# Fitting a helical minibinder to an archaeal DUF309 protein

The target, a DUF309 domain-containing protein from Archaea: MAPLGMSDDELWRAALRHHNACDYHEAHELFEDLWLELGNRADKDIVQALAQADALAVHLETGNLRAAQRLMRQLPQLAAALPDAWRGAELRPLREWVGTVGATIPPQGDVPPAERRPPPSIGERSG

The starting binder, 74 residues long: RERRRRELREERAQRLFEAFMRRLQRIMRLLAEVARSAGDGEDAEAETRSIMNMMQNYIEIFEALMRRLRRQLR

This is the structural model for those sequences.
Amino acid sequence: MAPLGMSDDELWRAALRHHNACDYHEAHELFEDLWLELGNRADKDIVQALAQADALAVHLETGNLRAAQRLMRQLPQLAAALPDAWRGAELRPLREWVGTVGATIPPQGDVPPAERRPPPSIGERSG
Amino acid sequence: RERRRRELREERAQRLFEAFMRRLQRIMRLLAEVARSAGDGEDAEAETRSIMNMMQNYIEIFEALMRRLRRQLR
């Protein structure tokens, strides 16, 4: 067995910390690491949506509209399927952010979103 | 002194590239494991497609970061 690396919970918590610190590239990397470790499709789909949301944040920040448009082929569907909460975190604000930002990204062309707001923090549920 | 700062930034870019290559190798290993264990055509095909999509997204993120880093090196 490969004893190296972080546990699923450690990866999850680290990804949230970086996302909430607006380190979207690092958060994306950590969510992908978690995706590789998870064993079931439903959990993988949730984590894939989170990784792609942070990827979208990177592309909006760097002005890579073409890459953002490619993400929007899959991300809205993945994000719409996000539960309200998962692993102790509230995911509804992120789901809503993807829907709102997605409405401003045309499927092709050079017109950037009218407002570029970063994704919301992912808050913990109390109790 | 300016040469030394440029060298440090290039070393940072090299570290990012090496991390990218390690992650890509991990993804390729996972893809090979799916192909090796695939007895049912449909489930294996769906999993392969998902892995390929994740790899494409990772490549696009890496390209965006390298573009930003090159701009900072100017």
């Amino acid at each position: 067995m490969a004893p190296l690396g972080m546990s699923d919970d450690e990866l999850w918590r680290a990804a949230l910390r970086h996302h909430n610190a607006c380190d979207y590239h690092e958060a994306h990397e950590l969510f992908e690491d978690l995706w590789l470790e998870l064993g079931n499709r439903a959990d993988k789909d949730i984590v894939q949506a989170l990784a792609q949301a942070d990827a979208l944040a990177v592309h909006l920040e760097t002005g890579n509209l073409r890459a953002a448009q490619r993400l929007m082929r899959q991300l809205p569907q993945l994000a719409a399927a996000l539960p309200d909460a998962w692993r102790g975190a509230e995911l509804r604000p992120l789901r809503e952010w993807v829907g709102t930002v997605g409405a401003t990204i045309p499927p092709q062309g050079d017109v950037p979103p009218a407002e570029r707001r970063p994704p919301p923090s992912i808050g913990e549920r109390s109790g | 002194r300016e040469r030394r700062r440029r060298e440090l930034r290039e070393e940072r870019a090299q570290r990012l590239f090496e991390a990218f290559m390690r992650r890509l190798q991990r993804i390729m290993r996972l893809l090979a494991e799916v192909a090796r264990s695939a007895g049912d055509g449909e489930d294996a095909e769906a999993e392969t497609r998902s892995i390929m999509n994740m790899m494409q997204n990772y490549i696009e993120i890496f390209e965006a970061l390298m573009r930003r880093l090159r701009r900072q090196l100017r």

The target site is mostly helical. It includes an acidic stretch (Glu29, Glu32, Asp33, Glu37) around the hydrophobic Trp35 and Leu36, a group of glutamines (Gln48, Gln52, Gln74), and a patch formed by His25, His28, Ala55 and Val58. Structures and outcomes alike are computed, not measured, so every effect on binding is an untested prediction.

Each step mutates the two-helix binder and is compared with the working design, the best version so far.

## Along the two helices

What does reversing a charge on helix 2 with Glu60→Arg do? The design ranks worse, and Glu60 stays. Neither version can be placed reliably on the target, so contacts cannot explain the drop.

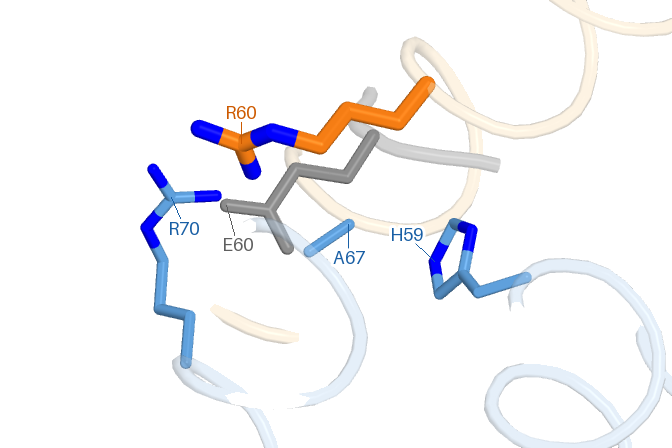
Glu60→Arg, with the old side chain in gray, the new one in orange, and target His59, Ala67 and Arg70 in blue. These views use one predicted model apiece and draw its polar contacts as dashes; the discussion ignores those that don't recur across predictions.

How about Arg23→Ala on helix 1 together with Ile51→Tyr on helix 2? The pair ranks about the same and is not kept. Tyr51 rests against target Trp35 and Leu36, while Ala23 has no consistent partner. Their separate effects are unknown.

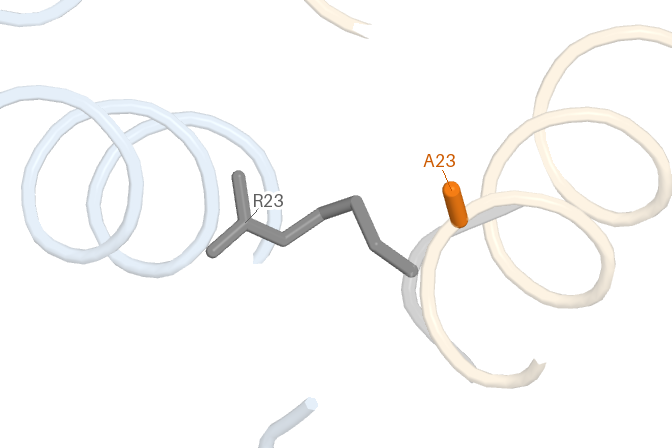
Arg23→Ala, with the old binder overlaid on the new pose and no target residue near enough to draw.

Does lengthening an amide on helix 2 with Asn53→Gln matter? The ranking hardly moves, and Asn53 remains. How the binder sits is uncertain with either residue.

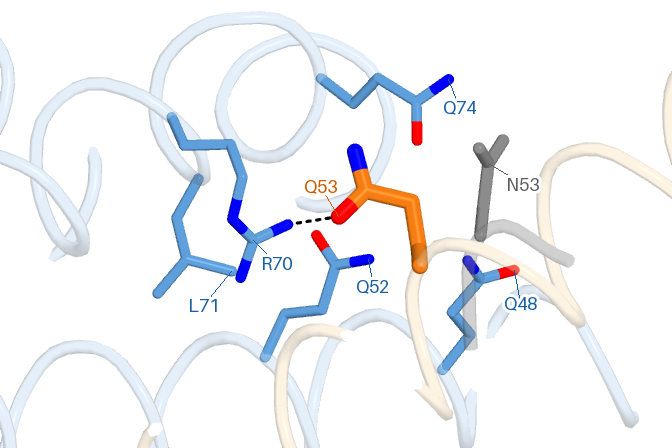
Asn53→Gln near target Gln48, Gln52, Arg70, Leu71 and Gln74.

What about Met54→Arg, one position along? It scores about level and is set aside. Arg54 forms a salt bridge with target Glu32 and lies against Trp35 and Gln48, but these plausible contacts bring no clear gain.

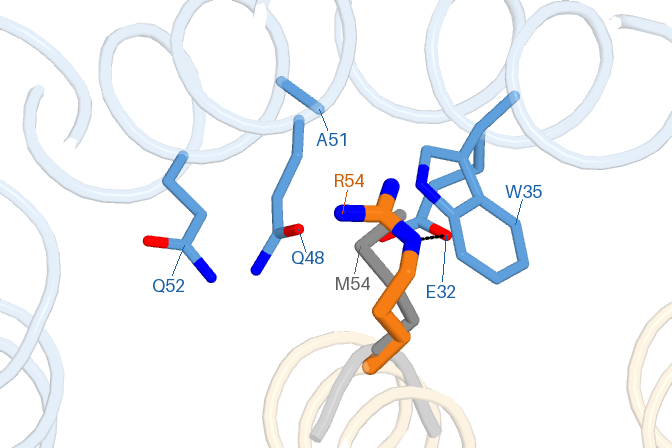
Met54→Arg among target Glu32, Trp35, Gln48, Ala51 and Gln52.

Does the small, branched side chain of Asn53→Thr make a difference? It is predicted to be neutral. The binder's placement is still unresolved, and the starting sequence remains the working design.

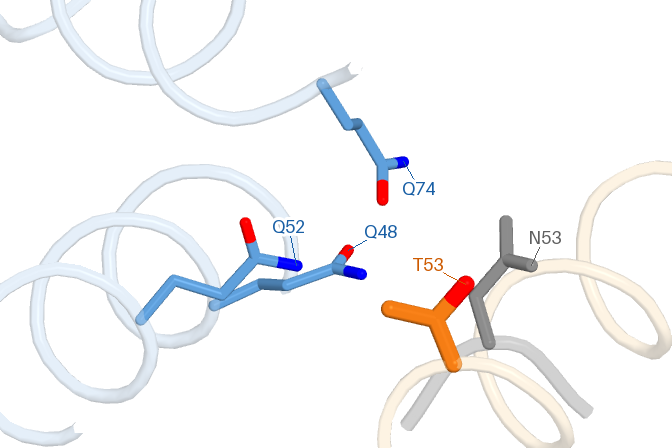
Asn53→Thr beside target Gln48, Gln52 and Gln74.

## Helix 2 and the histidine patch

What happens when Tyr58→Ser and Ile61→Val shrink two side chains on helix 2? The design ranks far higher, and both mutations are carried forward. The binder now has a defined pose, in which Ser58 hydrogen-bonds to target Glu32 and Val61 nestles against His25, His28 and Ala55. Less bulk on neighboring turns may let the helix settle closer to the target, though neither mutation can be credited alone.

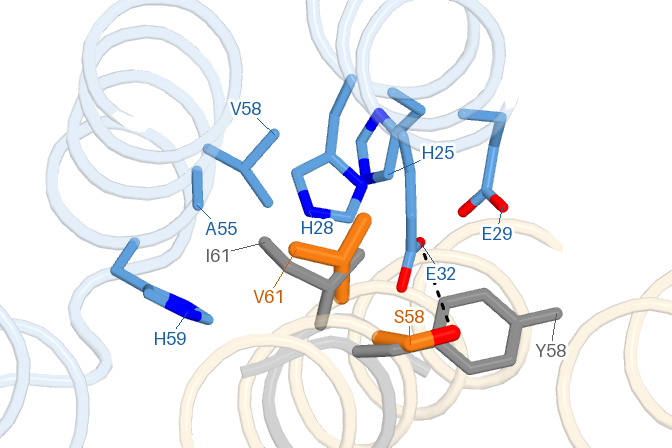
Tyr58→Ser and Ile61→Val, with target residues including His25, His28, Glu32 and Ala55.

Does a change of shape alone, Leu65→Ile, register a turn farther on? It ranks better and joins the working design. Both isomers touch target His25. Elsewhere, binder Asn57 trades a hydrogen bond with target Arg70 for contact with Gln52, and binder Val61 loses contact with target His25. Branching nearer the backbone may subtly reseat the helix.

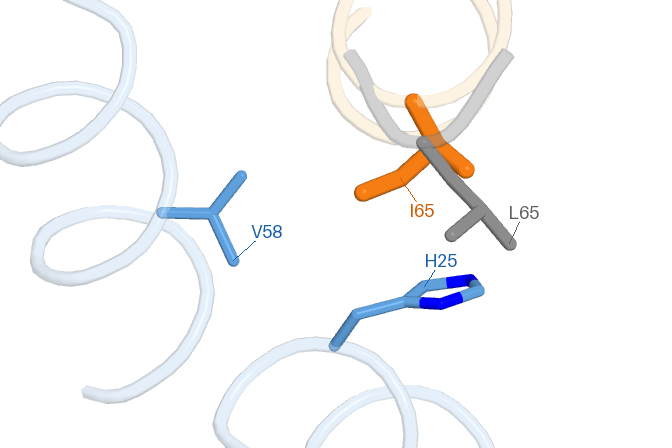
Leu65→Ile next to target His25 and Val58.

## Around the glutamines

What comes of swapping polar for nonpolar in mid-helix 2 with Asn57→Val? The result is superior by the score and becomes the working design. Like asparagine, valine sits against target Gln52 and Leu71, but it probably suits the leucine better, having no amide to strip of water. Binder Asn53 also gains hydrogen bonds to target Gln48 and Gln52. Some contacts lapse: binder Arg23 with target Glu32, binder Glu60 with target Ala67, and a backbone hydrogen bond between binder Ser50 and target Gln48.

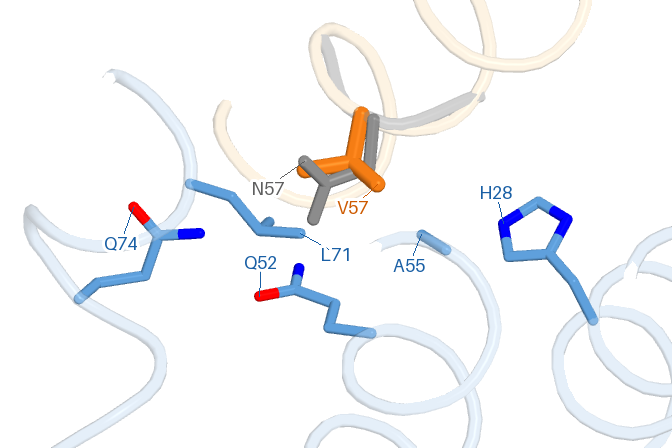
Asn57→Val among target His28, Gln52, Ala55, Leu71 and Gln74.

How does Ser50→Arg fare, earlier on the same helix? It ranks about the same, so serine stays. Its hydrogen bond to target Gln48 gives way to contact with the like-charged Arg41, and binder Met54 loses touch with target Gln52. These changes look unfavorable, yet the position appears to tolerate them.

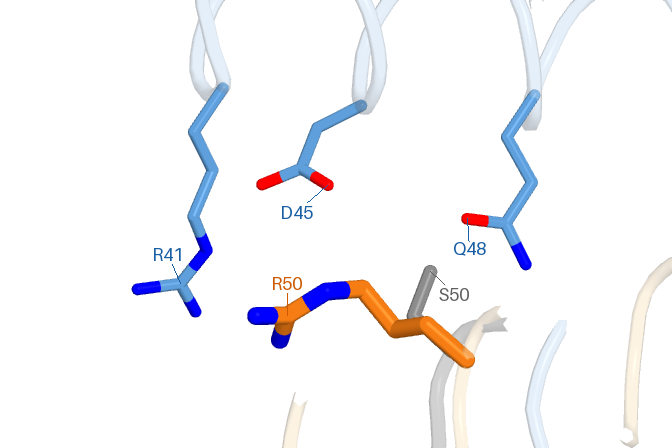
Ser50→Arg with target Arg41, Asp45 and Gln48.

## Helix 1 and the acidic stretch

What if position 23 turns hydrophobic with Arg23→Ile? The design scores far below the working design, which keeps its arginine. Arg23 lies along target Glu29 and forms salt bridges with Glu29 and Asp33, whereas isoleucine finds no lasting contact.

The binder's neighboring arginines rearrange. Arg22 reaches target Glu26 and Glu29, and Arg26 leaves target Leu36 and Glu37 for the backbone of Glu29. Binder Met54 also loses target Gln52. Arg23 thus seems to hold helix 1 in register. Its earlier replacement by alanine, alongside Ile51→Tyr, may have cost little because the starting design had no settled pose to lose.

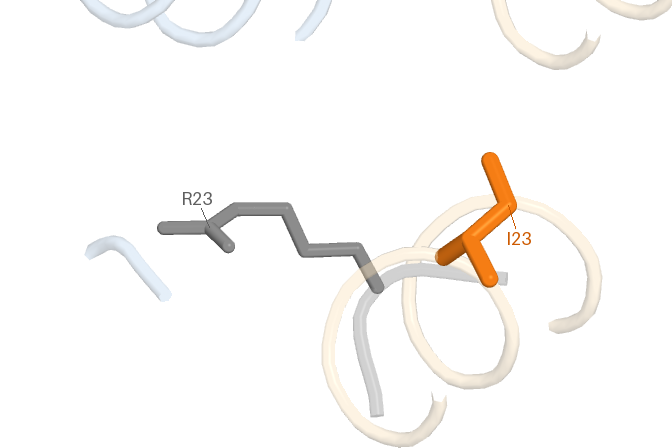
Arg23→Ile, with the old binder superimposed on the new pose and no target residue within drawing range.

## The edges of the interface

Does adding a methylene early in helix 2 with Asp43→Glu change anything? It is predicted to be harmless, but offers no gain and is not adopted. Aspartate only grazes target Arg41, and the longer glutamate has no regular partner.

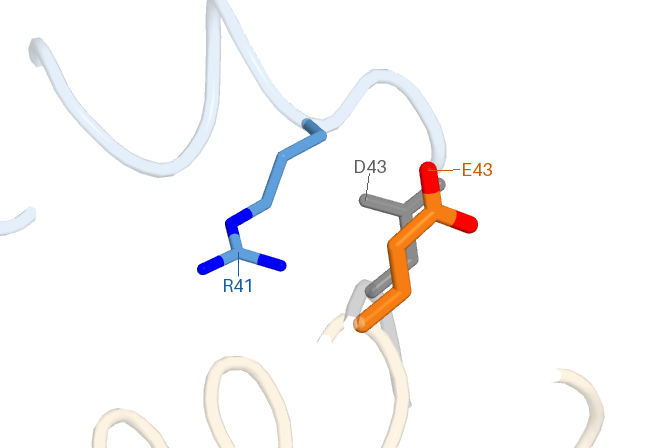
Asp43→Glu near target Arg41.

And removing a charge toward the helix's other end with Arg67→Gln? The ranking is essentially unchanged, and Arg67 stays. Both side chains merely brush target Asn64, in a loop, which suggests the charge contributes little here.

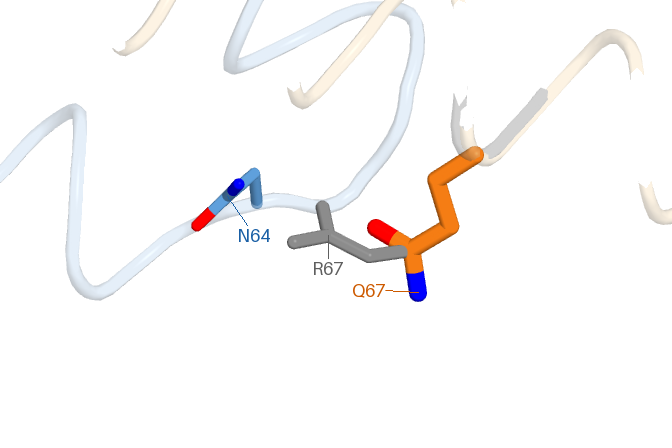
Arg67→Gln near target Asn64.

## Charges and amides across the binding face

What do Arg23→Lys and Val61→Glu do together? They rank lower, and neither is kept. Lys23 preserves the salt bridges to target Glu29 and Asp33, adds one to Glu32, hydrogen-bonds to the Glu29 backbone and touches Glu32 and Leu36.

Binder Glu61 retains valine's contacts with target His28 and Ala55, reaches Val58 and hydrogen-bonds to His25, but it also brings a negative charge close to Glu29. That repulsion and the cost of burying a carboxylate could explain the loss, although neither mutation is tried alone. Extra contacts need not mean a better design.

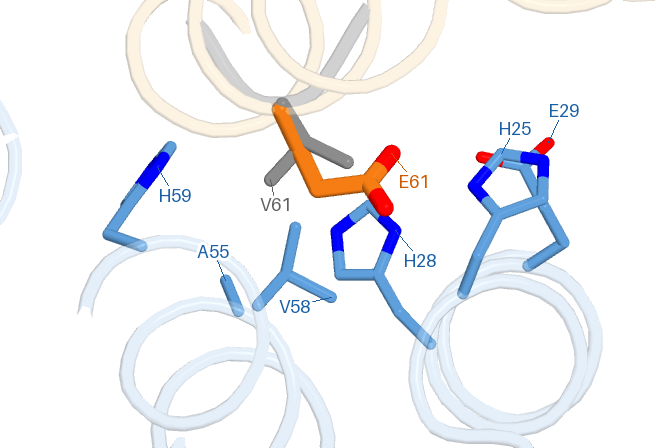
Val61→Glu among target His25, His28, Glu29, Ala55, Val58 and His59.

How does Asn53→Gln behave in the present working design? Again it ranks about level, and asparagine remains. Asn53 hydrogen-bonds to target Gln48, Gln52 and Gln74. Glutamine keeps only the bond to Gln48 while still leaning on Gln74, so the full network appears dispensable.

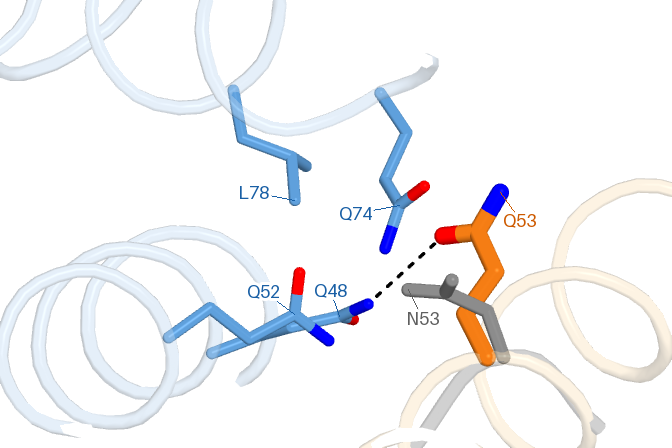
Asn53→Gln with target Gln48, Gln52, Gln74 and Leu78.

What follows from flipping negative to positive with Asp43→Lys? The predicted effect is negligible, and Asp43 stays. The faint contact with target Arg41 disappears, as it does with glutamate, consistent with a position on the fringe of the interface.

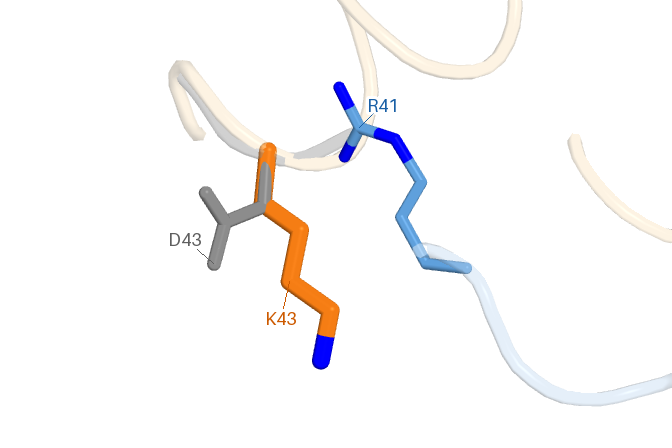
Asp43→Lys near target Arg41.

And the opposite flip on helix 1, Arg23→Glu? It ranks far worse and is discarded. The salt bridges to target Glu29 and Asp33 vanish, and a carboxylate now sits near Glu29. Binder Arg26 shifts from target Leu36 and Glu37 to Glu29, and binder Met54 loses target Gln52. Since uncharged isoleucine also causes a large drop, losing the positive side chain probably matters apart from any repulsion.

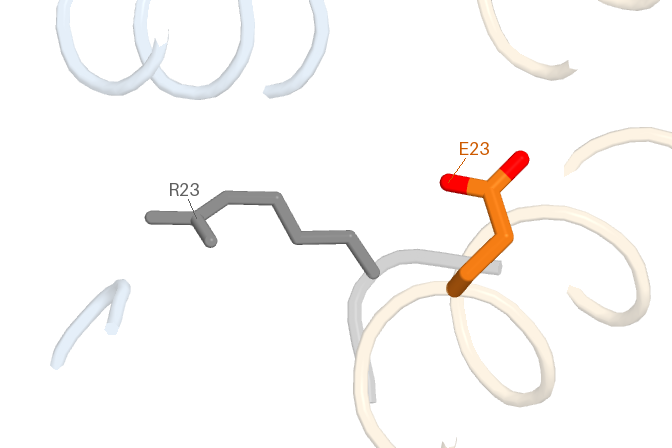
Arg23→Glu, with the old binder overlaid on the new pose and no target residue close enough to show.

## The whole interface

The best design carries Asn57→Val, Tyr58→Ser, Ile61→Val and Leu65→Ile. It ranks far above the start, and its interface is predicted with confidence.

Its sequence: RERRRRELREERAQRLFEAFMRRLQRIMRLLAEVARSAGDGEDAEAETRSIMNMMQVSIEVFEAIMRRLRRQLR

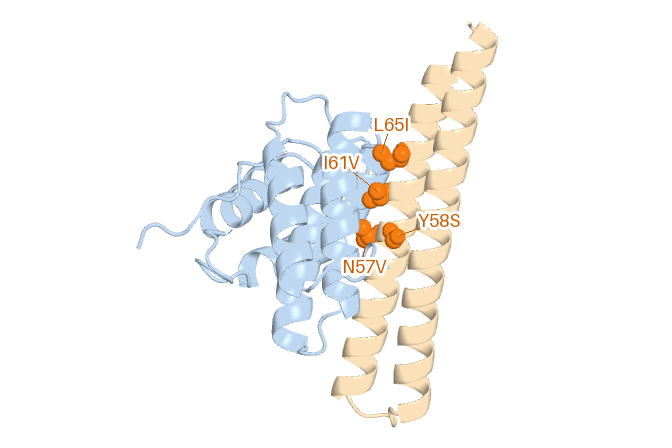
The final complex, with the target in pale blue, the binder in pale orange and the side chains that differ from the start as orange spheres.

What does this target want from a binder? On helix 2, the predictions favor compact side chains, most of them nonpolar: Val57 against target Gln52 and Leu71, Val61 against His28 and Ala55, and Ile65 against His25 and Val58. Among them, the binder's small, polar Ser58 hydrogen-bonds to target Glu32. On helix 1, they favor a long, positive side chain at position 23, facing target Glu29 and Asp33, with binder Arg26 reaching target Glu37.

The model also shows contacts whose individual worth is less certain. Binder Leu30, Ile51 and Met54 gather around target Trp35, binder Ser50 and Asn53 meet the glutamines, and binder Glu60 and Arg68 pair with target Arg70 and Glu61, respectively.

The predictions argue most strongly against isoleucine or glutamate at position 23. More tentatively, they disfavor arginine at 60, an acid at 61, and the bulkier combination of Tyr58 and Ile61. The substitutions tried at 43, 50, 53 and 67 make little predicted difference.